The chemical problem at this site is one of mixed character. A binder must cover aromatic and aliphatic side chains on the target's strands while accommodating the amides, acids and lysines around them. The target is a DUF4252 domain-containing protein from a Saprospiraceae bacterium, possibly a single domain of it, and the binder is an 85-residue minibinder. All structures and binding effects described here are computed, not measured in a laboratory.

Target sequence: MYKIDHFWVLLLLMFSSFLACKDTFVTSDKNKTNLMSYGIPYSISAPDDVSITKIGSGSLADVSVKNQSGYDIQIFMGDAFTNDLTKLKQQKKESISANPFFVKIVEEYKNGFLYEKTTDDGKRTYDFVMVKILGDKEINFQCGNSKEFSEQEVKLMVKSVL

Starting binder: MEKAERLIEKIPSENARKFAENALKVLGGEIPVDLQLILFAKDNFSNKEYDKVIKALDRAEKGEPEALEELEEIFEILAKRKPKQ

Structure prediction before any mutation:
Amino acid sequence: MYKIDHFWVLLLLMFSSFLACKDTFVTSDKNKTNLMSYGIPYSISAPDDVSITKIGSGSLADVSVKNQSGYDIQIFMGDAFTNDLTKLKQQKKESISANPFFVKIVEEYKNGFLYEKTTDDGKRTYDFVMVKILGDKEINFQCGNSKEFSEQEVKLMVKSVL
Amino acid sequence: MEKAERLIEKIPSENARKFAENALKVLGGEIPVDLQLILFAKDNFSNKEYDKVIKALDRAEKGEPEALEELEEIFEILAKRKPKQ
Repeated sequence: MYKIDHFWVLLLLMFSSFLACKDTFVTSDKNKTNLMSYGIPYSISAPDDVSITKIGSGSLADVSVKNQSGYDIQIFMGDAFTNDLTKLKQQKKESISANPFFVKIVEEYKNGFLYEKTTDDGKRTYDFVMVKILGDKEINFQCGNSKEFSEQEVKLMVKSVL
Repeated sequence: MEKAERLIEKIPSENARKFAENALKVLGGEIPVDLQLILFAKDNFSNKEYDKVIKALDRAEKGEPEALEELEEIFEILAKRKPKQ
């Protein structure tokens, strides 16, 4: 039986902690995910290993894009009520601010927001809303509902839908 | 007078009352589930509640018998909320 160096034990503990705390996913800049076959005329920089599911049976596009590593967005498309992106963005700001779980806007983008919410049991979670107007259609990108997301996870998902 | 209509009268938020009224219109076959109903559900319910709301709306649109009771549960959630100031 050989002696275990305390350095190697500390290194293994640090390595295990790093793996356990890695809730991030890798997006793909080179391999865009084309959503046209799911009714959304848009491509995103999602991870290469996502599963895509069309939700519901109505005339709406309601699409989930998620993988096993924690990437999870939901995309809605329908008739736009305005063709003015500034007006649409302002309405989204008002809508998320009226959300009973809303805490504050964390970051603002040209076409959306990253914001902090609380969970049912009062813990912090994060979400985003990004919008696009394509002709007479409005596309909304938001977090899915599979988990409670960290701010960093949401930042990565925002970048994937830019 | 239906239980659902009495619950809607108790909902303090005007936007949440409009959502609930439109959900009953979906159940009645007057309108389909549209973008604004889905966005309200996503923006105004917790993750656990959201799945329940979307399932209830889909069942209401299909005319399934479970939908009314499921919508009433959702309206109870909205009716218990404090008004925004």

Each round makes one edit to the parent, the best design so far. Edited positions always belong to the binder.

Round 1 makes R81→E in a loop near the binder's C-terminus, where the arginine only grazes target P100 and F101. The variant is predicted to underperform the parent by a wide margin. E81 makes no lasting contact with the target. So slight a loss hardly explains the result, although the charge reversal may matter.

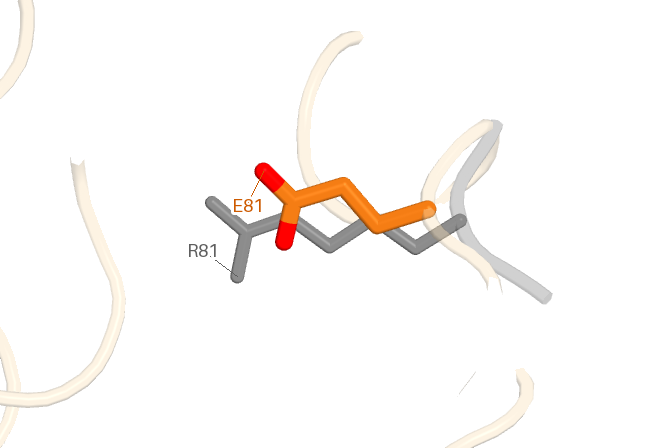
R81→E, with the old binder overlaid on the new pose and no target residue near enough to draw; close-ups show the old side chain in gray, the new in orange and target residues in blue. Dashes in these pictures mark polar contacts in a single prediction; the discussion ignores those that don't recur across predictions.

Round 2 makes K42→L in helix 3. The lysine lies against target F76 and Q142, forms a salt bridge with D127 and hydrogen-bonds to the C143 backbone, with the like-charged K117 nearby. When this edit enters the binder, predicted affinity falls sharply. The variant has no reliable bound pose. Leucine can supply neither polar bond, which probably accounts for the loss.

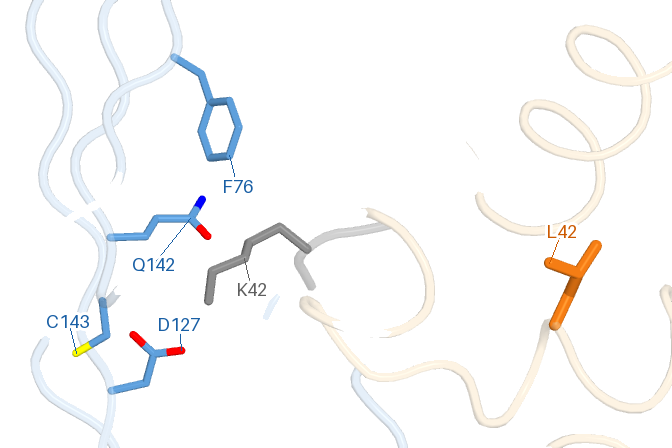
K42→L, overlaid on the parent's pose, with target F76, D127, Q142 and C143.

Round 3 makes L35→A in helix 3, where the leucine rests on target F76, G78 and E138. It would seem that the edit leaves predicted affinity lower. A35 only brushes F76, M77 and G78, while binder K42 loses contact with target F76, and binder N47 with target N145. A methyl group is probably too small to cover this patch.

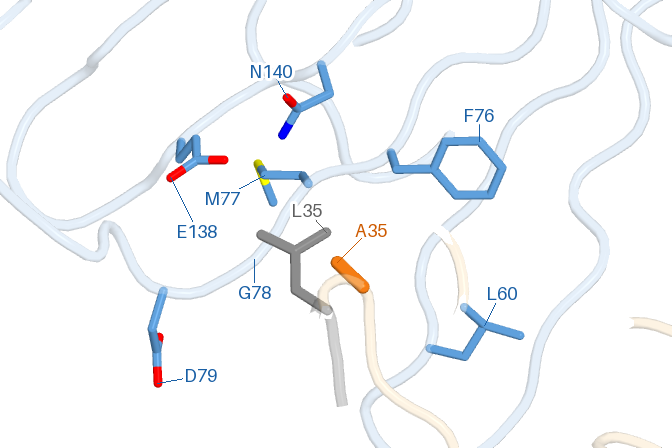
L35→A, with target F76, M77, G78 and E138.

Round 4 makes L35→I, replacing the same leucine over target F76, G78 and E138 with its isomer. Once this edit is in the sequence, affinity is expected to be lower. I35 keeps those partners and adds L60 and M77, but binder K42 comes away from F76. Touching more residues need not mean fitting better, and branching at the β-carbon may suit this helical position less well.

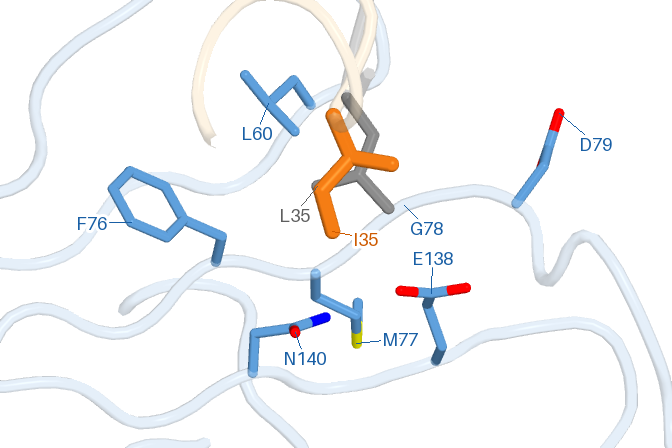
L35→I, with target L60, F76, M77, G78 and E138.

Round 5 makes L39→I, one turn along helix 3, where the leucine sits against target F76 and N140. In the predictions, the variant underperforms the parent. I39 only skims K92, S95 and N140, and neither it nor binder K42 holds on to F76. Isoleucine carries its bulk closer to the backbone and apparently misses the ring.

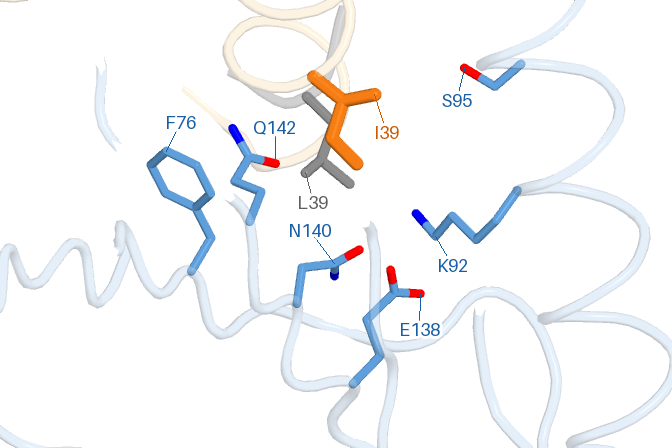
L39→I, with target F76, K92, S95 and N140.

Round 6 makes L39→V, again replacing the leucine that meets target F76 and N140. With valine in the binder, modelled affinity falls. V39 has only glancing contact with K92 and N140, and binder K42 again leaves F76. Both β-branched replacements suggest that this position needs leucine's shape to reach the ring.

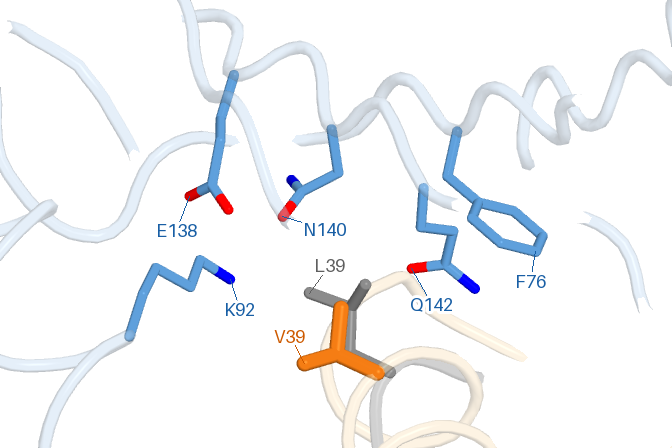
L39→V, with target F76, K92 and N140.

Round 7 makes I38→L in helix 3, where the isoleucine lies on target L60 and F76. The edit appears to leave predicted affinity higher, and this variant becomes the parent. L38 keeps the same partners, while binder N47 gains a hydrogen bond to target E148. Leucine favors helices more than isoleucine does and may seat this one better, although the local contacts do not establish why.

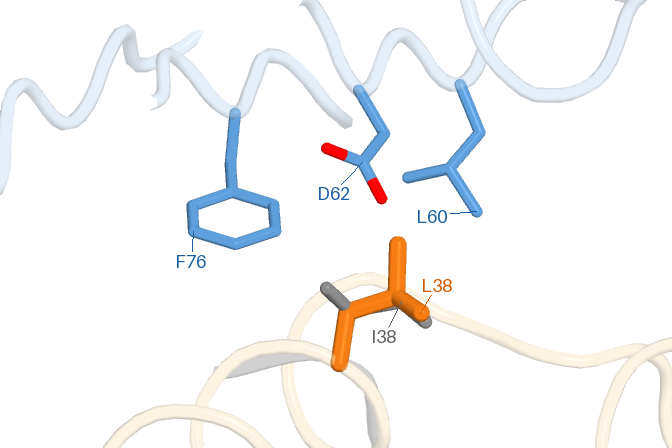
I38→L, with target L60, D62 and F76.

Round 8 makes L35→F on this parent, whose leucine still covers target F76, G78 and E138. Once phenylalanine is in place, affinity is expected to be much lower. F35 retains those contacts and adds M77, so lost partners do not explain the drop. A rigid ring may be too bulky to sit well here.

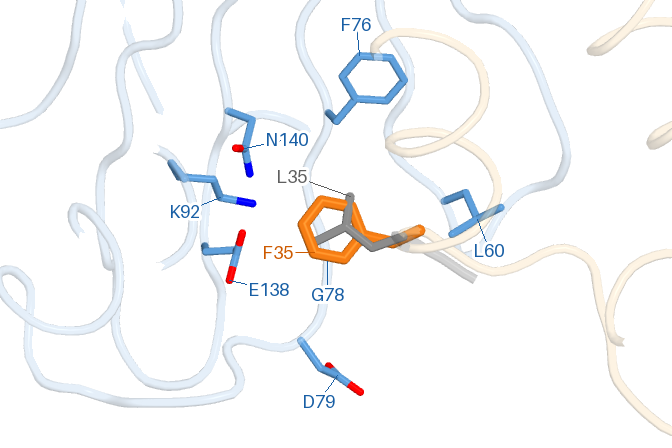
L35→F, with target F76, G78 and E138.

Round 9 makes K42→F. In this parent the lysine touches target F76, Q142 and G144, sits near K117, and keeps its bonds to D127 and the C143 backbone. The variant is computed to fall far short of the parent. No dependable pose emerges. As with leucine, a nonpolar side chain seems unable to replace the ammonium group, even though it removes a like-charge pairing.

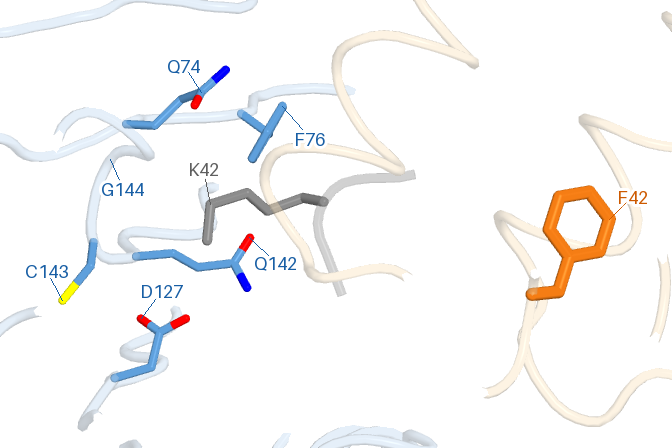
K42→F, overlaid on the parent's pose, with target F76, D127, Q142, C143 and G144.

Round 10 makes D34→F in the loop just before helix 3, where the aspartate lightly touches target L60. When this edit goes into the binder, predicted affinity drops steeply. F34 settles against S59 and L60, but binder K42 loses target F76, and binder N47 loses its hydrogen bonds to target E148 and the K147 backbone. The new local contact seems to come at the expense of the wider interface.

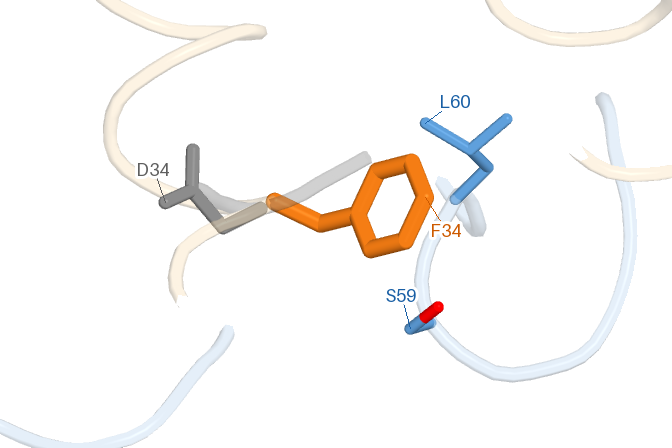
D34→F, with target S59 and L60.

Round 11 makes D34→M, placing a flexible nonpolar chain where the aspartate grazes target L60. This would seem to leave predicted affinity far lower. The variant cannot be placed on the target with confidence. Aspartate often caps the start of a helix, and losing such a role could explain both results at this position.

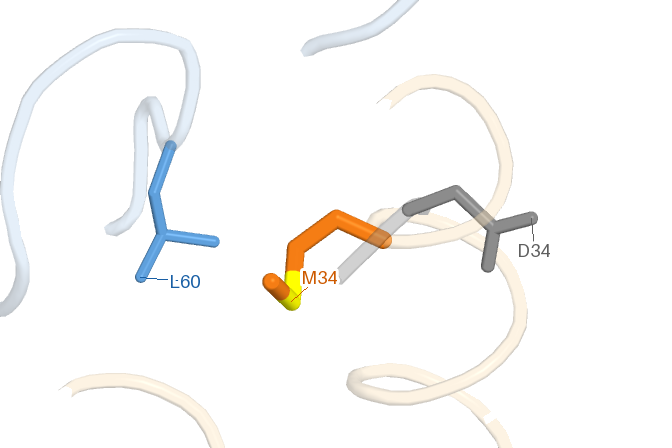
D34→M, with target L60.

Round 12 makes D43→K in helix 3. The aspartate hydrogen-bonds to target Q142 and, through its backbone, to N99. With lysine in the sequence, computed affinity is lower. K43 keeps the backbone bond, loses the one to Q142 and lies close to target K92. Binder K42 moves away from target K117 and gives up its salt bridge with D127, and binder K84 leaves target P100. Repulsion from K92 plausibly unsettles the region.

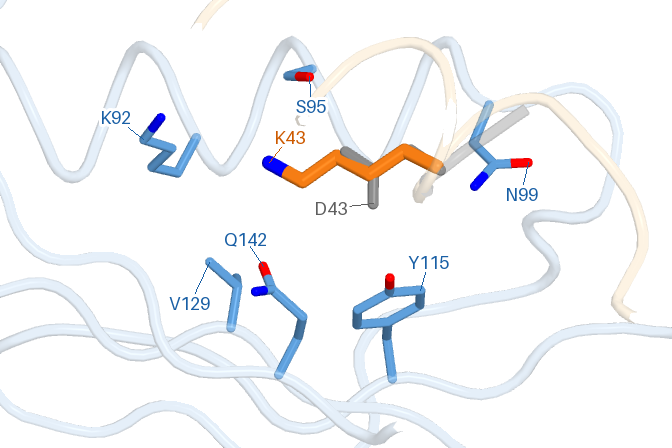
D43→K, with target K92, S95, N99 and Q142.

Round 13 makes L35→S, exchanging the leucine on target F76, G78 and E138 for a small polar residue. The variant is predicted to trail the parent by a large margin. S35 makes only faint contact with L60, F76 and M77. Binder K42 gains a hydrogen bond to the target G144 backbone, but binder L38, K42 and N44 lose their contacts with target L60, F76 and P100, respectively. Serine is probably both too small and too polar for this patch.

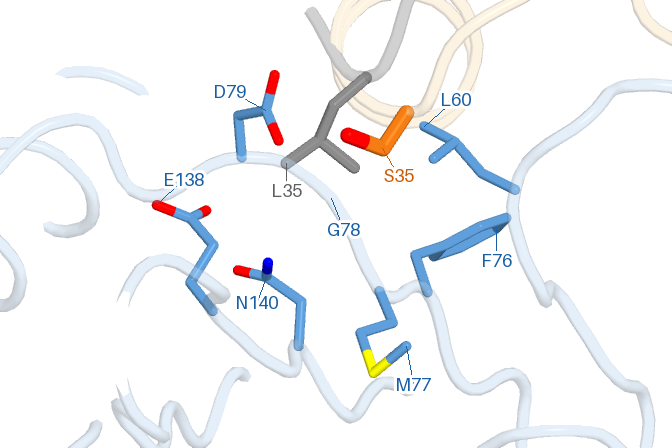
L35→S, with target L60, F76, M77 and G78.

Round 14 makes K42→L, now on the parent carrying L38. The lysine bonds to target D127 and the C143 backbone and touches F76, Q142 and G144. When leucine takes its place, modelled affinity falls sharply. Again there is no trustworthy pose, suggesting that the lysine's polar bonds matter in both backgrounds.

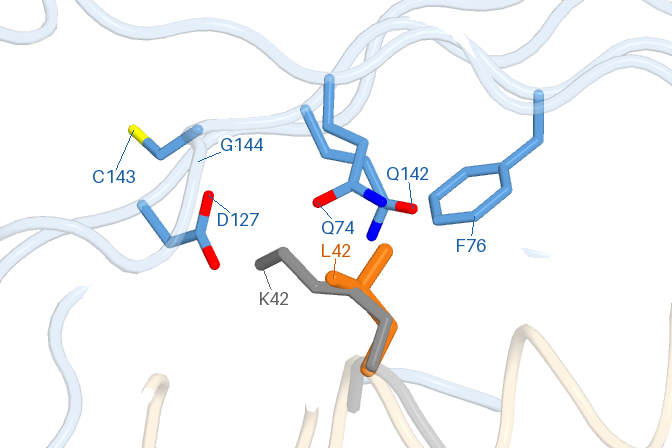
K42→L, overlaid on the parent's pose, with target F76, D127, Q142, C143 and G144.

Round 15 makes D43→W, replacing the aspartate that hydrogen-bonds to target Q142 and, by its backbone, to N99. It would seem that the edit leaves predicted affinity higher, and the variant becomes the parent. W43 keeps the backbone bond and lies against K92, S95 and I96 on a target helix. The indole probably buries enough surface to outweigh the lost Q142 bond, without the repulsion that lysine brings. Binder K42 loses target F76 here too, so that loss alone is unlikely to explain the earlier declines.

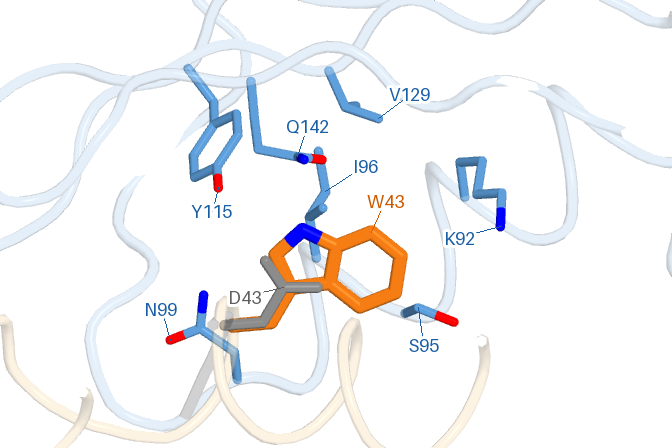
D43→W, with target K92, S95, I96, N99 and Q142.

Round 16 makes Y50→V in helix 4, where this parent's tyrosine rests on target N145. Once valine is in the sequence, affinity is expected to be far lower. The bound pose becomes uncertain. A short, branched side chain probably cannot reproduce the broad contact of the ring.

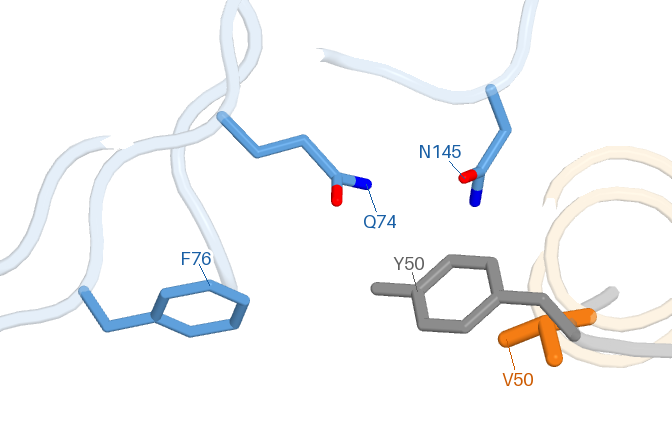
Y50→V, with target Q74, F76 and N145.

Round 17 makes Y50→I, putting a somewhat larger aliphatic group in place of the tyrosine on target N145. The variant is predicted to underperform the parent greatly. It too lacks a reliable pose. These two edits cannot distinguish loss of the ring or its hydroxyl from the cost of β-branching in a helix.

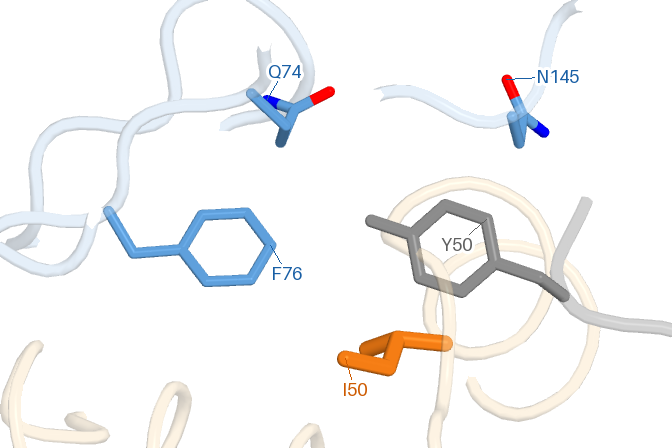
Y50→I, overlaid on the parent's pose, with target Q74, F76 and N145.

The best design overall carries I38→L and D43→W. It is predicted to be far better than the starting binder, and its interface is modelled with confidence.

Final binder: MEKAERLIEKIPSENARKFAENALKVLGGEIPVDLQLLLFAKWNFSNKEYDKVIKALDRAEKGEPEALEELEEIFEILAKRKPKQ

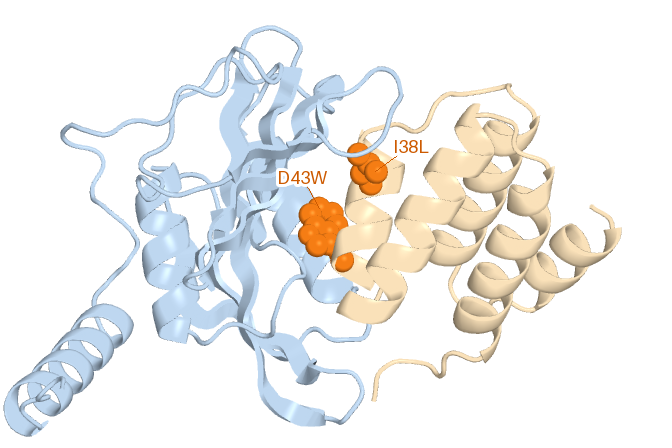
The final complex, with the target in pale blue, the binder in pale orange and the side chains changed by I38→L and D43→W as orange spheres.

The predictions favor a binder whose helix 3 presents leucines at 35, 38 and 39 around target F76. L35 also covers G78 and E138, L38 reaches L60 and D62, and L39 meets N140. Shape appears to matter as much as hydrophobicity, since leucine is preferred to isoleucine at all three positions. Position 42 favors lysine, which bonds to target D127 and the C143 backbone. Position 43 favors a large, neutral aromatic side chain against target K92, S95 and I96. On helix 4, tyrosine is preferred at 50, beside target N145. Binder N47 and D51 add hydrogen bonds to that same target loop, although neither is tested by an edit.

The predictions argue against small, polar or aromatic residues at 35, β-branching at 35, 38, 39 and 50, nonpolar replacements for D34 or K42, a positive charge at 43 and glutamate at 81. D34 and R81 also show that a residue with little target contact can still be costly to change.